Interviewer: The target is a bromodomain from Mesangiospermae: MKQMEAKDGTGYKNVREICADVRLVFKNAMTYNEKRSEIHVMAKTLLSKFEKKWLQFLPKVVEEERKRKEEEADAHRDRQLTQEAANV

The starting nanobody is: DVQLVESGGGLVQPGGSLRLSCAYSGSLDSITLMDWYRQAPGKERELVAGIYALLSDPADSTNYADSVKGRFTISRDSAKNTVYLQMNSLKPEDTAVYYCNAGDIYSRNGDTYWGQGTQVTVSS

Folding the sequences together gives this model.
Amino acid sequence: MKQMEAKDGTGYKNVREICADVRLVFKNAMTYNEKRSEIHVMAKTLLSKFEKKWLQFLPKVVEEERKRKEEEADAHRDRQLTQEAANV
Amino acid sequence: DVQLVESGGGLVQPGGSLRLSCAYSGSLDSITLMDWYRQAPGKERELVAGIYALLSDPADSTNYADSVKGRFTISRDSAKNTVYLQMNSLKPEDTAVYYCNAGDIYSRNGDTYWGQGTQVTVSS
Repeated sequence: MKQMEAKDGTGYKNVREICADVRLVFKNAMTYNEKRSEIHVMAKTLLSKFEKKWLQFLPKVVEEERKRKEEEADAHRDRQLTQEAANV
Repeated sequence: DVQLVESGGGLVQPGGSLRLSCAYSGSLDSITLMDWYRQAPGKERELVAGIYALLSDPADSTNYADSVKGRFTISRDSAKNTVYLQMNSLKPEDTAVYYCNAGDIYSRNGDTYWGQGTQVTVSS
């Protein structure tokens, strides 16, 4: 598996993109294999385990995203105030 | 675009009950996660309950914070585009602004939507 790291300050694909890719793998396995096949049953079982773990982790992701947006807004306002003081 | 409107907050005595509603525009099929959060004065916002449409299990899944298990029940009515939080056996510690949050569990770009909040006050 090849991984290409982003250089936008995260160093990575964000965790949401990884989660979406994992879901797609299992969705495809379930779509292209009959419901009673061993591959379909295994894919459904693993997806269920993955979804439960993701649901436990997701609230932290959501809160960190909200806090980051607040920090960016504060930093923008501080830059504006500094620019206004420099112009005096 | 998804818009969320919470309602049902108010003042209630300890041991009482309230039902919060979160009405949204759009179908639930395009929104696979609905969470209730709360924020008490001076505290961080915390998850209370969530309801999920999972690919692995077509029946809705739910989860709850330990502090509300057995007292709060989350449910949805897809015909009314509404998610409910039934809050029973309320305690002063449940006093907070309650927020609805909605999104796709598998969103790649982190698009989520927040309501404006509804105040719940549990006081004698």

Designer: Every structure and outcome here is computed rather than measured, with binding predicted from how a model scores the interface.

Interviewer: Numbering each chain sequentially, the first step is Tyr52→Asp with Leu55→Pro in the binder's CDR2. Tyr52 rests on the target's Leu55; the binder's Leu55 lies against target Arg23, Lys27 and Leu47, its backbone hydrogen-bonding to Glu51.

Designer: The variant scores far below the start, with no reliable pose. Aspartate is a poor partner for leucine and proline lacks a backbone NH, so either could be responsible.

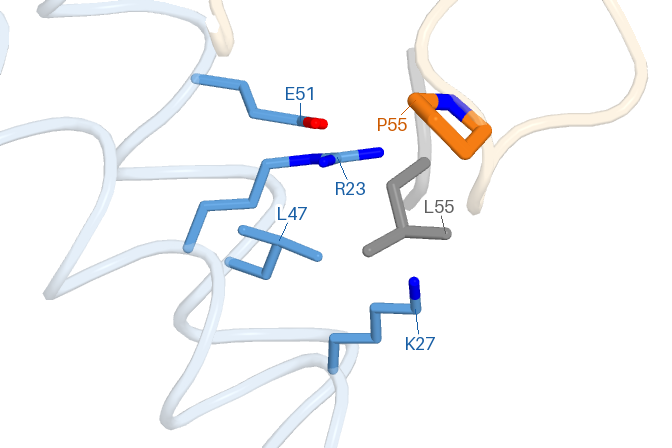
Leu55→Pro overlaid on the earlier pose near target Arg23, Lys27, Leu47 and Glu51, with the old side chain gray, the new orange and the target blue. Here and below, any dashes link polar atoms that lie close in one sampled model; the text goes by what most predictions agree on, which may be fewer bonds.

Interviewer: What about Leu55→Glu at that same spot, plus Asn109→Arg in CDR3, where the asparagine grazes target Arg16?

Designer: The modelled interaction gets stronger, making this the incumbent. Glu55 forms salt bridges with target Arg23 and Lys27, plausibly outweighing repulsion from Glu51. Arg109 still only grazes Arg16, though its contribution can't be separated.

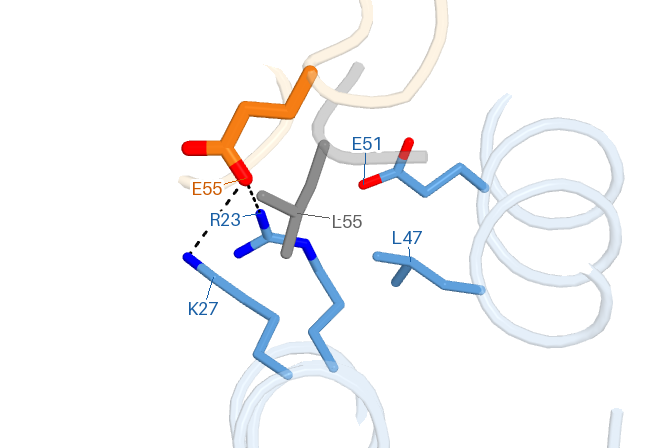
Leu55→Glu with target Arg23, Lys27, Leu47 and Glu51.

Interviewer: Next come Tyr52→Glu and Tyr106→Lys. Tyr52 covers target Leu55, while Tyr106, in CDR3, sits against target Arg23 and hydrogen-bonds to Glu51.

Designer: It is expected to be a much weaker binder, and no dependable pose emerges. Both mutations trade a broad ring for a flexible charge, probably sacrificing packing.

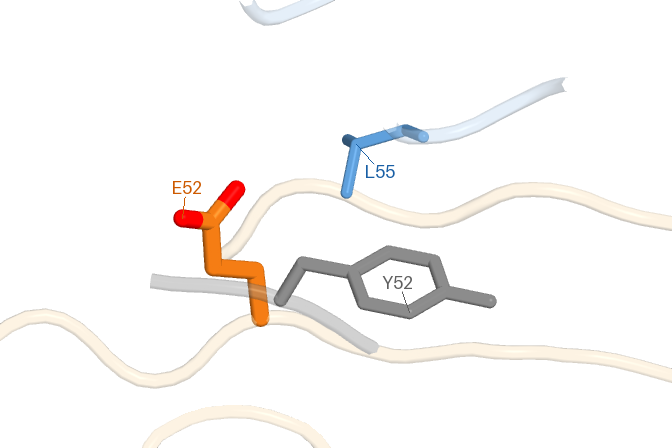
Tyr52→Glu overlaid on the earlier pose beside target Leu55.

Interviewer: And Leu33→Glu, Tyr106→Trp and Gly110→Trp? Leu33, in CDR1, touches target Leu58, Tyr106 meets Arg23 and Glu51, and Gly110 makes a backbone hydrogen bond to target Lys69.

Designer: That falls far below the incumbent, with the placement uncertain. A charge against leucine could hurt, as could crowding from either tryptophan.

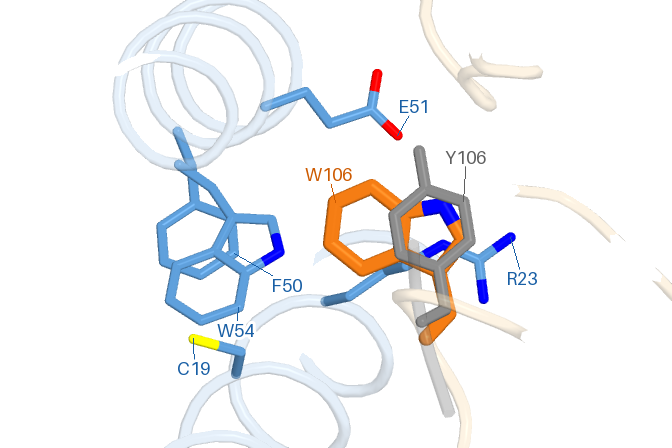
Tyr106→Trp among target Cys19, Arg23, Phe50, Glu51 and Trp54.

Interviewer: Now Leu28→Ile, at a CDR1 position without steady target contact, and Ser107→Ala, where serine has a backbone hydrogen bond to target Arg16.

Designer: The score is essentially level, so the incumbent stays. Ile28 makes no lasting contact and Ala107 merely brushes Arg16. A new hydrogen bond from framework Tyr37 to the backbone of target Pro59 may offset the lost one.

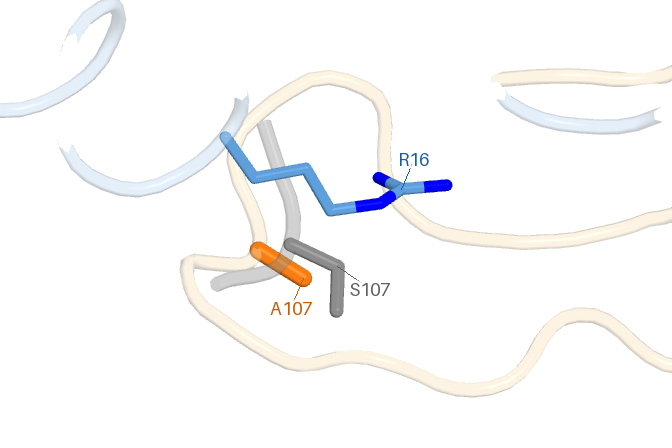
Ser107→Ala beside target Arg16.

Interviewer: Take Glu55→Leu, Arg109→Asn and Gly110→Leu. These residues currently pair with target Arg23 and Lys27, skim Arg16, and bond to Lys69, respectively.

Designer: The modelled interaction gets weaker. Leu110 nestles against target Arg16, Leu58 and Val61, but the Glu55 salt bridges go, as does binder Ile105's hold on target Trp54 and Leu55. The added packing apparently can't cover those losses.

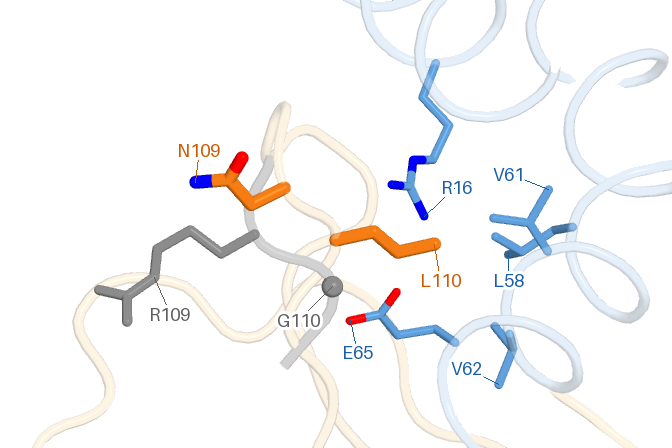
Gly110→Leu and Arg109→Asn with target Arg16, Leu58, Val61, Val62 and Glu65.

Interviewer: How do Ser56→Gly and Arg108→Leu fare? Ser56 touches target Ser48 and hydrogen-bonds to Glu51; Arg108 lies on target Ala20 and forms a salt bridge with Asp21.

Designer: They score far below the incumbent, without a trustworthy pose. Both remove polar groups, and leucine seems ill suited to Arg108's charged surroundings, but neither is tested alone.

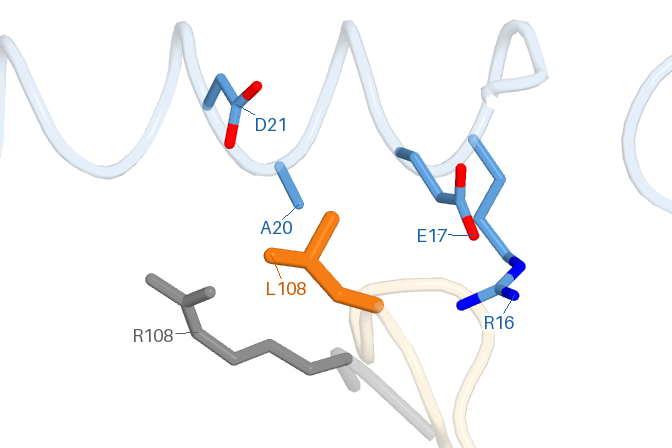
Arg108→Leu near target Arg16, Glu17, Ala20 and Asp21.

Interviewer: Then Leu54→Asn with Tyr106→Gly. Leu54, in CDR2, leans on target Glu51 and Leu55, and Tyr106 on Arg23 and Glu51.

Designer: A much weaker binder is expected, and the model can't settle on a placement. Both shed nonpolar surface, probably leaving the area around target Glu51 poorly covered.

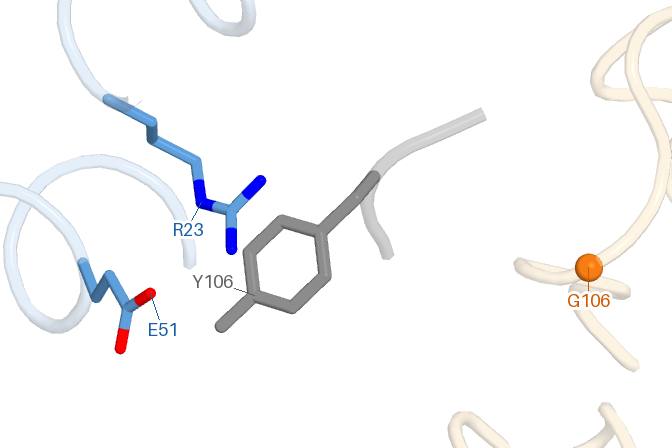
Tyr106→Gly overlaid on the earlier pose by target Arg23 and Glu51.

Interviewer: What if Tyr106→Asp comes with Gly110→Asn, changing the residues that meet target Arg23 and Glu51, and Lys69?

Designer: The modelled interaction weakens sharply, leaving no clear pose. Aspartate might suit Arg23, but it loses the ring and could repel Glu51. Asn110's share is unknown.

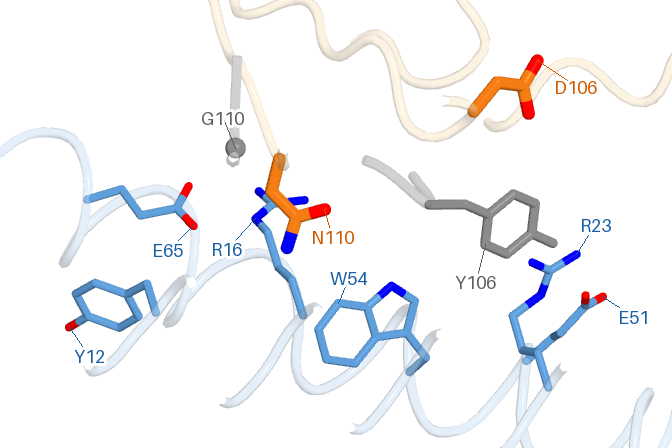
Tyr106→Asp and Gly110→Asn overlaid on the earlier pose, with target Tyr12, Arg16, Arg23, Glu51, Trp54 and Glu65.

Interviewer: Consider Leu54→Phe, at the contact with target Glu51 and Leu55, and Gly110→Ala, at the backbone bond to Lys69.

Designer: This lands far below the incumbent, with no convincing pose. The rigid ring may not fit where leucine does, or the added methyl may disturb CDR3.

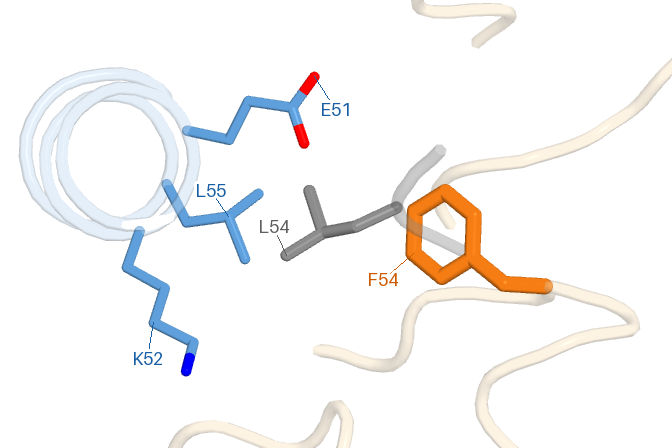
Leu54→Phe overlaid on the earlier pose near target Glu51, Lys52 and Leu55.

Interviewer: And Leu54→Arg with Ser107→Tyr? Leu54 touches target Glu51 and Leu55, and Ser107 bonds to Arg16.

Designer: Predicted binding is much weaker and the pose is unresolved. Arginine could pair with Glu51 but might be repelled by target Lys52, while tyrosine may crowd the loop.

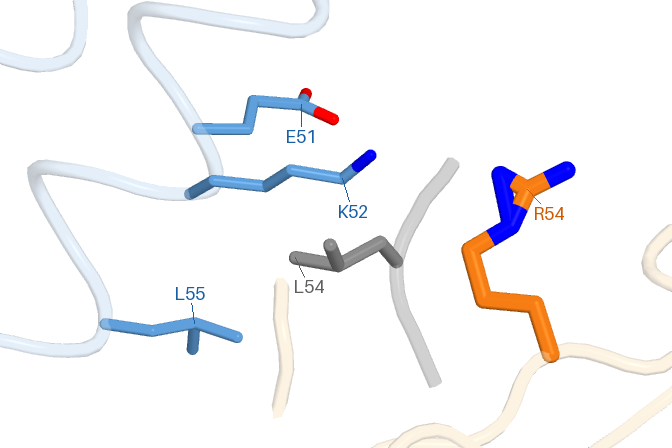
Leu54→Arg overlaid on the earlier pose near target Glu51, Lys52 and Leu55.

Interviewer: Next are Tyr106→Phe and Ser107→Asn, at the hydrogen bonds to target Glu51 and Arg16.

Designer: The pair scores far below the incumbent and yields no firm placement. Phenylalanine keeps the ring, so the missing hydroxyl may matter, or position 107 may need to stay small.

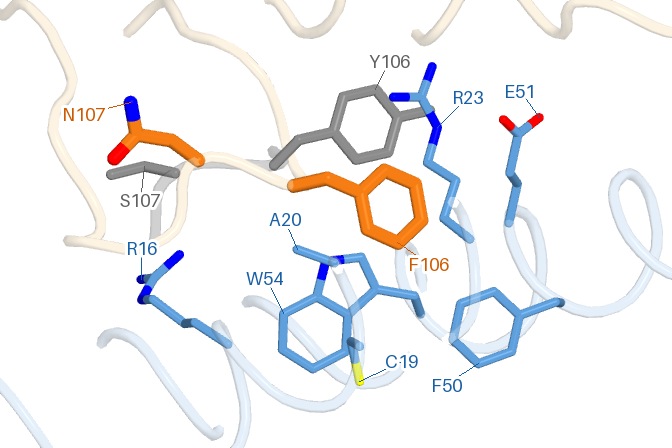
Tyr106→Phe and Ser107→Asn with target Arg16, Cys19, Ala20, Arg23, Phe50, Glu51 and Trp54.

Interviewer: What about Tyr52→Gln, Tyr106→Arg and Arg108→Phe? The old residues contact target Leu55, Arg23 and Glu51, and Ala20 and Asp21, respectively.

Designer: The modelled interaction gets much weaker, with no credible pose. Both tyrosine rings and a salt-bridge partner go at once, so blame can't be assigned.

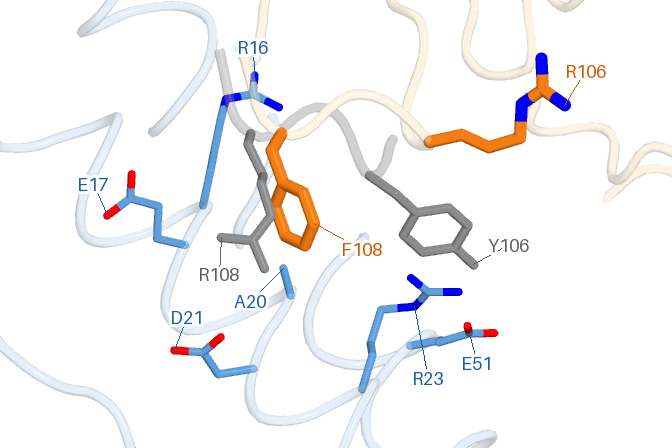
Arg108→Phe and Tyr106→Arg overlaid on the earlier pose, with target Arg16, Glu17, Ala20, Asp21, Arg23 and Glu51.

Interviewer: Now Ser107→Ala, Gly110→Ala and Thr112→Ser, all in CDR3. The first two positions make backbone bonds to target Arg16 and Lys69, and Thr112 skims both.

Designer: This scores above the incumbent and replaces it. Ala110 packs against target Glu65, while Ala107 and Ser112 lightly touch Arg16 and Val62. Binder Asp104 gains a backbone hydrogen bond to Arg16, and framework Tyr37 and Asn63 bond to the backbone of target Pro59 and Leu55. Small side chains may let the whole face seat better. Ala110's presence here also casts suspicion on Leu54→Phe in their earlier pairing.

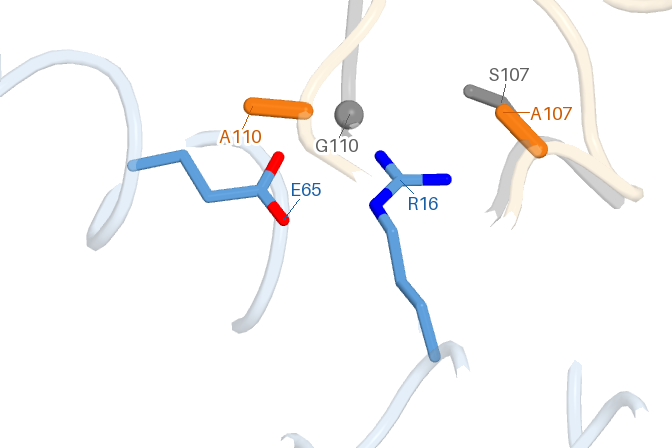
Gly110→Ala and Ser107→Ala with target Arg16 and Glu65.

Interviewer: From there, Leu33→Met and Ser56→Gly? Leu33 rests on target Leu58; Ser56 touches Ser48 and hydrogen-bonds to Glu51.

Designer: It is expected to be a stronger binder and becomes the incumbent. Met33 reaches target Val62 as well as Leu58, plausibly filling that hydrophobic patch better. Gly56 has no steady contact and Tyr106 loses touch with target Glu51, but binder Glu55 no longer sits near that like charge, which may also help.

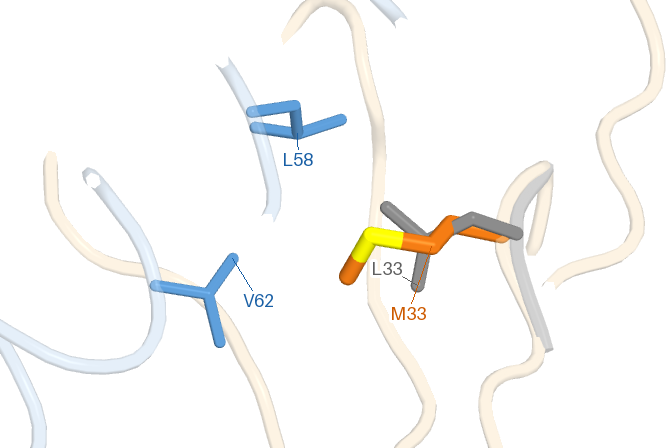
Leu33→Met against target Leu58 and Val62.

Interviewer: Then Met33→Gln, Tyr52→Gly and Ala110→Glu. Met33 covers target Leu58 and Val62, Tyr52 covers Leu55, and Ala110 meets Glu65.

Designer: The score drops far below the incumbent's, and no reliable pose remains. Hydrophobic packing is probably lost, and Glu110 would face an acidic stretch of the target.

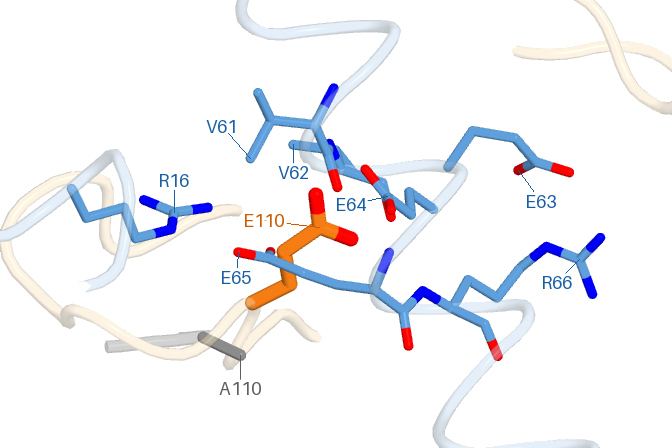
Ala110→Glu overlaid on the earlier pose, with target Arg16 and Val61 through Arg66.

Interviewer: How about Leu54→Thr and Arg108→Lys? Leu54 lies on target Glu51 and Leu55; Arg108 now rests on Ala20, with a backbone hydrogen bond to Asn14.

Designer: The modelled interaction becomes much weaker. Thr54 hardly reaches target Leu55, and Lys108 keeps Ala20 but loses the Asn14 bond. Keeping the charge evidently isn't enough for this pair; side-chain shape likely matters.

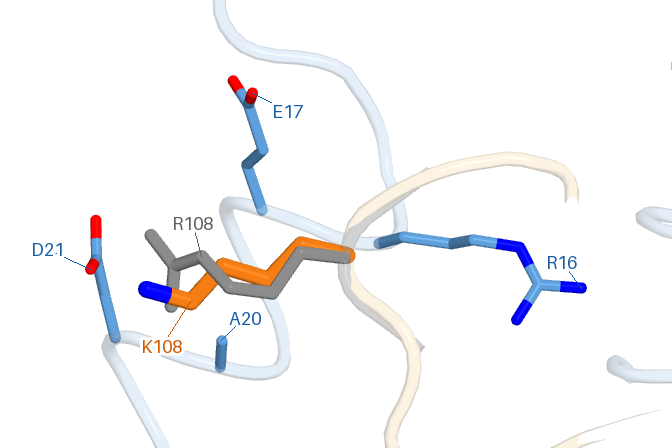
Arg108→Lys near target Arg16, Glu17, Ala20 and Asp21.

Interviewer: And Asp104→Glu with Ala107→Glu? Asp104 has a backbone bond to target Arg16, which Ala107 brushes.

Designer: That is expected to be a far weaker binder. Both glutamates only graze Arg16. Binder Arg108 regains the salt bridge with target Asp21 but loses Asn14, and Ile105 lets go of target Trp54 and Leu55. The longer side chains may unseat the loop.

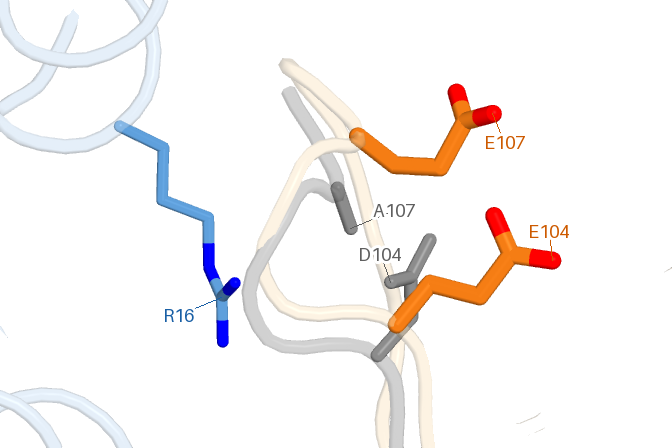
Asp104→Glu and Ala107→Glu beside target Arg16.

Interviewer: What happens with Tyr52→Gln and Leu54→Arg? Both old residues pack against target Leu55, and Leu54 also against Glu51.

Designer: They score far below the incumbent. Both still touch target Leu55, but the pose shifts, Arg54 misses Glu51, and Arg108 again swaps Asn14 for Asp21. Polar replacements probably cover that leucine less well.

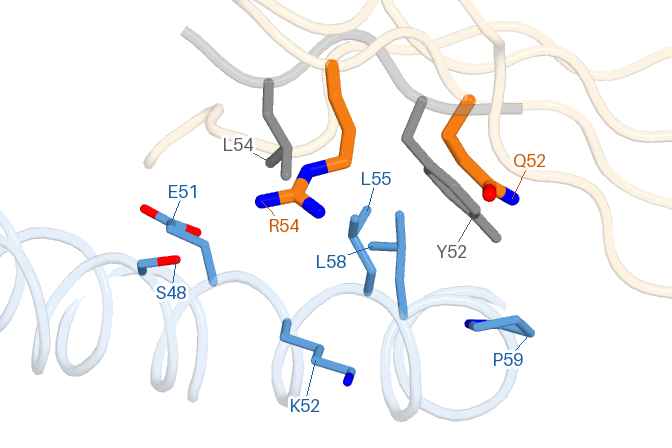
Tyr52→Gln and Leu54→Arg with target Ser48, Glu51, Lys52, Leu55, Leu58 and Pro59.

Interviewer: Which design is best overall?

Designer: The one carrying Leu33→Met, Leu55→Glu, Ser56→Gly, Ser107→Ala, Asn109→Arg, Gly110→Ala and Thr112→Ser. It scores far above the start, with a moderately confident predicted interface.

Its sequence is: DVQLVESGGGLVQPGGSLRLSCAYSGSLDSITMMDWYRQAPGKERELVAGIYALEGDPADSTNYADSVKGRFTISRDSAKNTVYLQMNSLKPEDTAVYYCNAGDIYARRADSYWGQGTQVTVSS

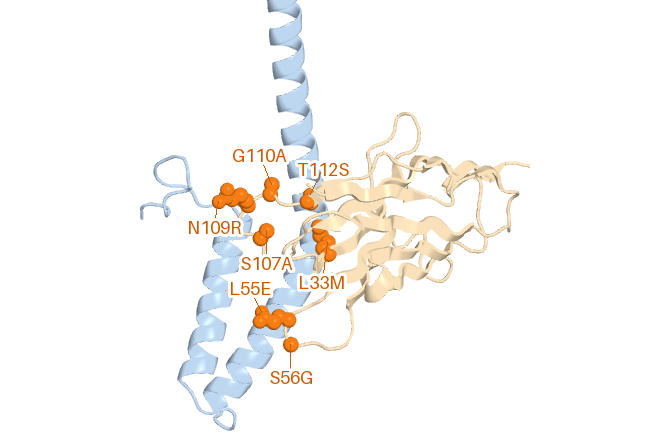
The final complex, target pale blue and binder pale orange, with side chains that differ from the start as orange spheres.

Interviewer: So what does this target want from a binder?

Designer: The predictions favor hydrophobic cover for target Leu55, Leu58, Pro59 and Val62, supplied by binder Met33, Tyr52, Leu54 and Ile105 and framework Tyr37, Leu47 and Trp114. Around it, they favor acids facing lysines: binder Glu55 with target Lys27, and Glu44 with Lys67. In CDR3 they favor Tyr106 against target Arg23, Asp104 and Arg108 making backbone bonds to target Arg16 and Asn14, and small residues at 107 and 110.

They disfavor replacing binder Tyr52, Leu54, Tyr106 or Arg108, polar residues at 33, and bulk at 107 or 110. Since mutations always come in groups, those preferences are inferences, and a gained salt bridge is no guarantee of stronger predicted binding when other contacts slip.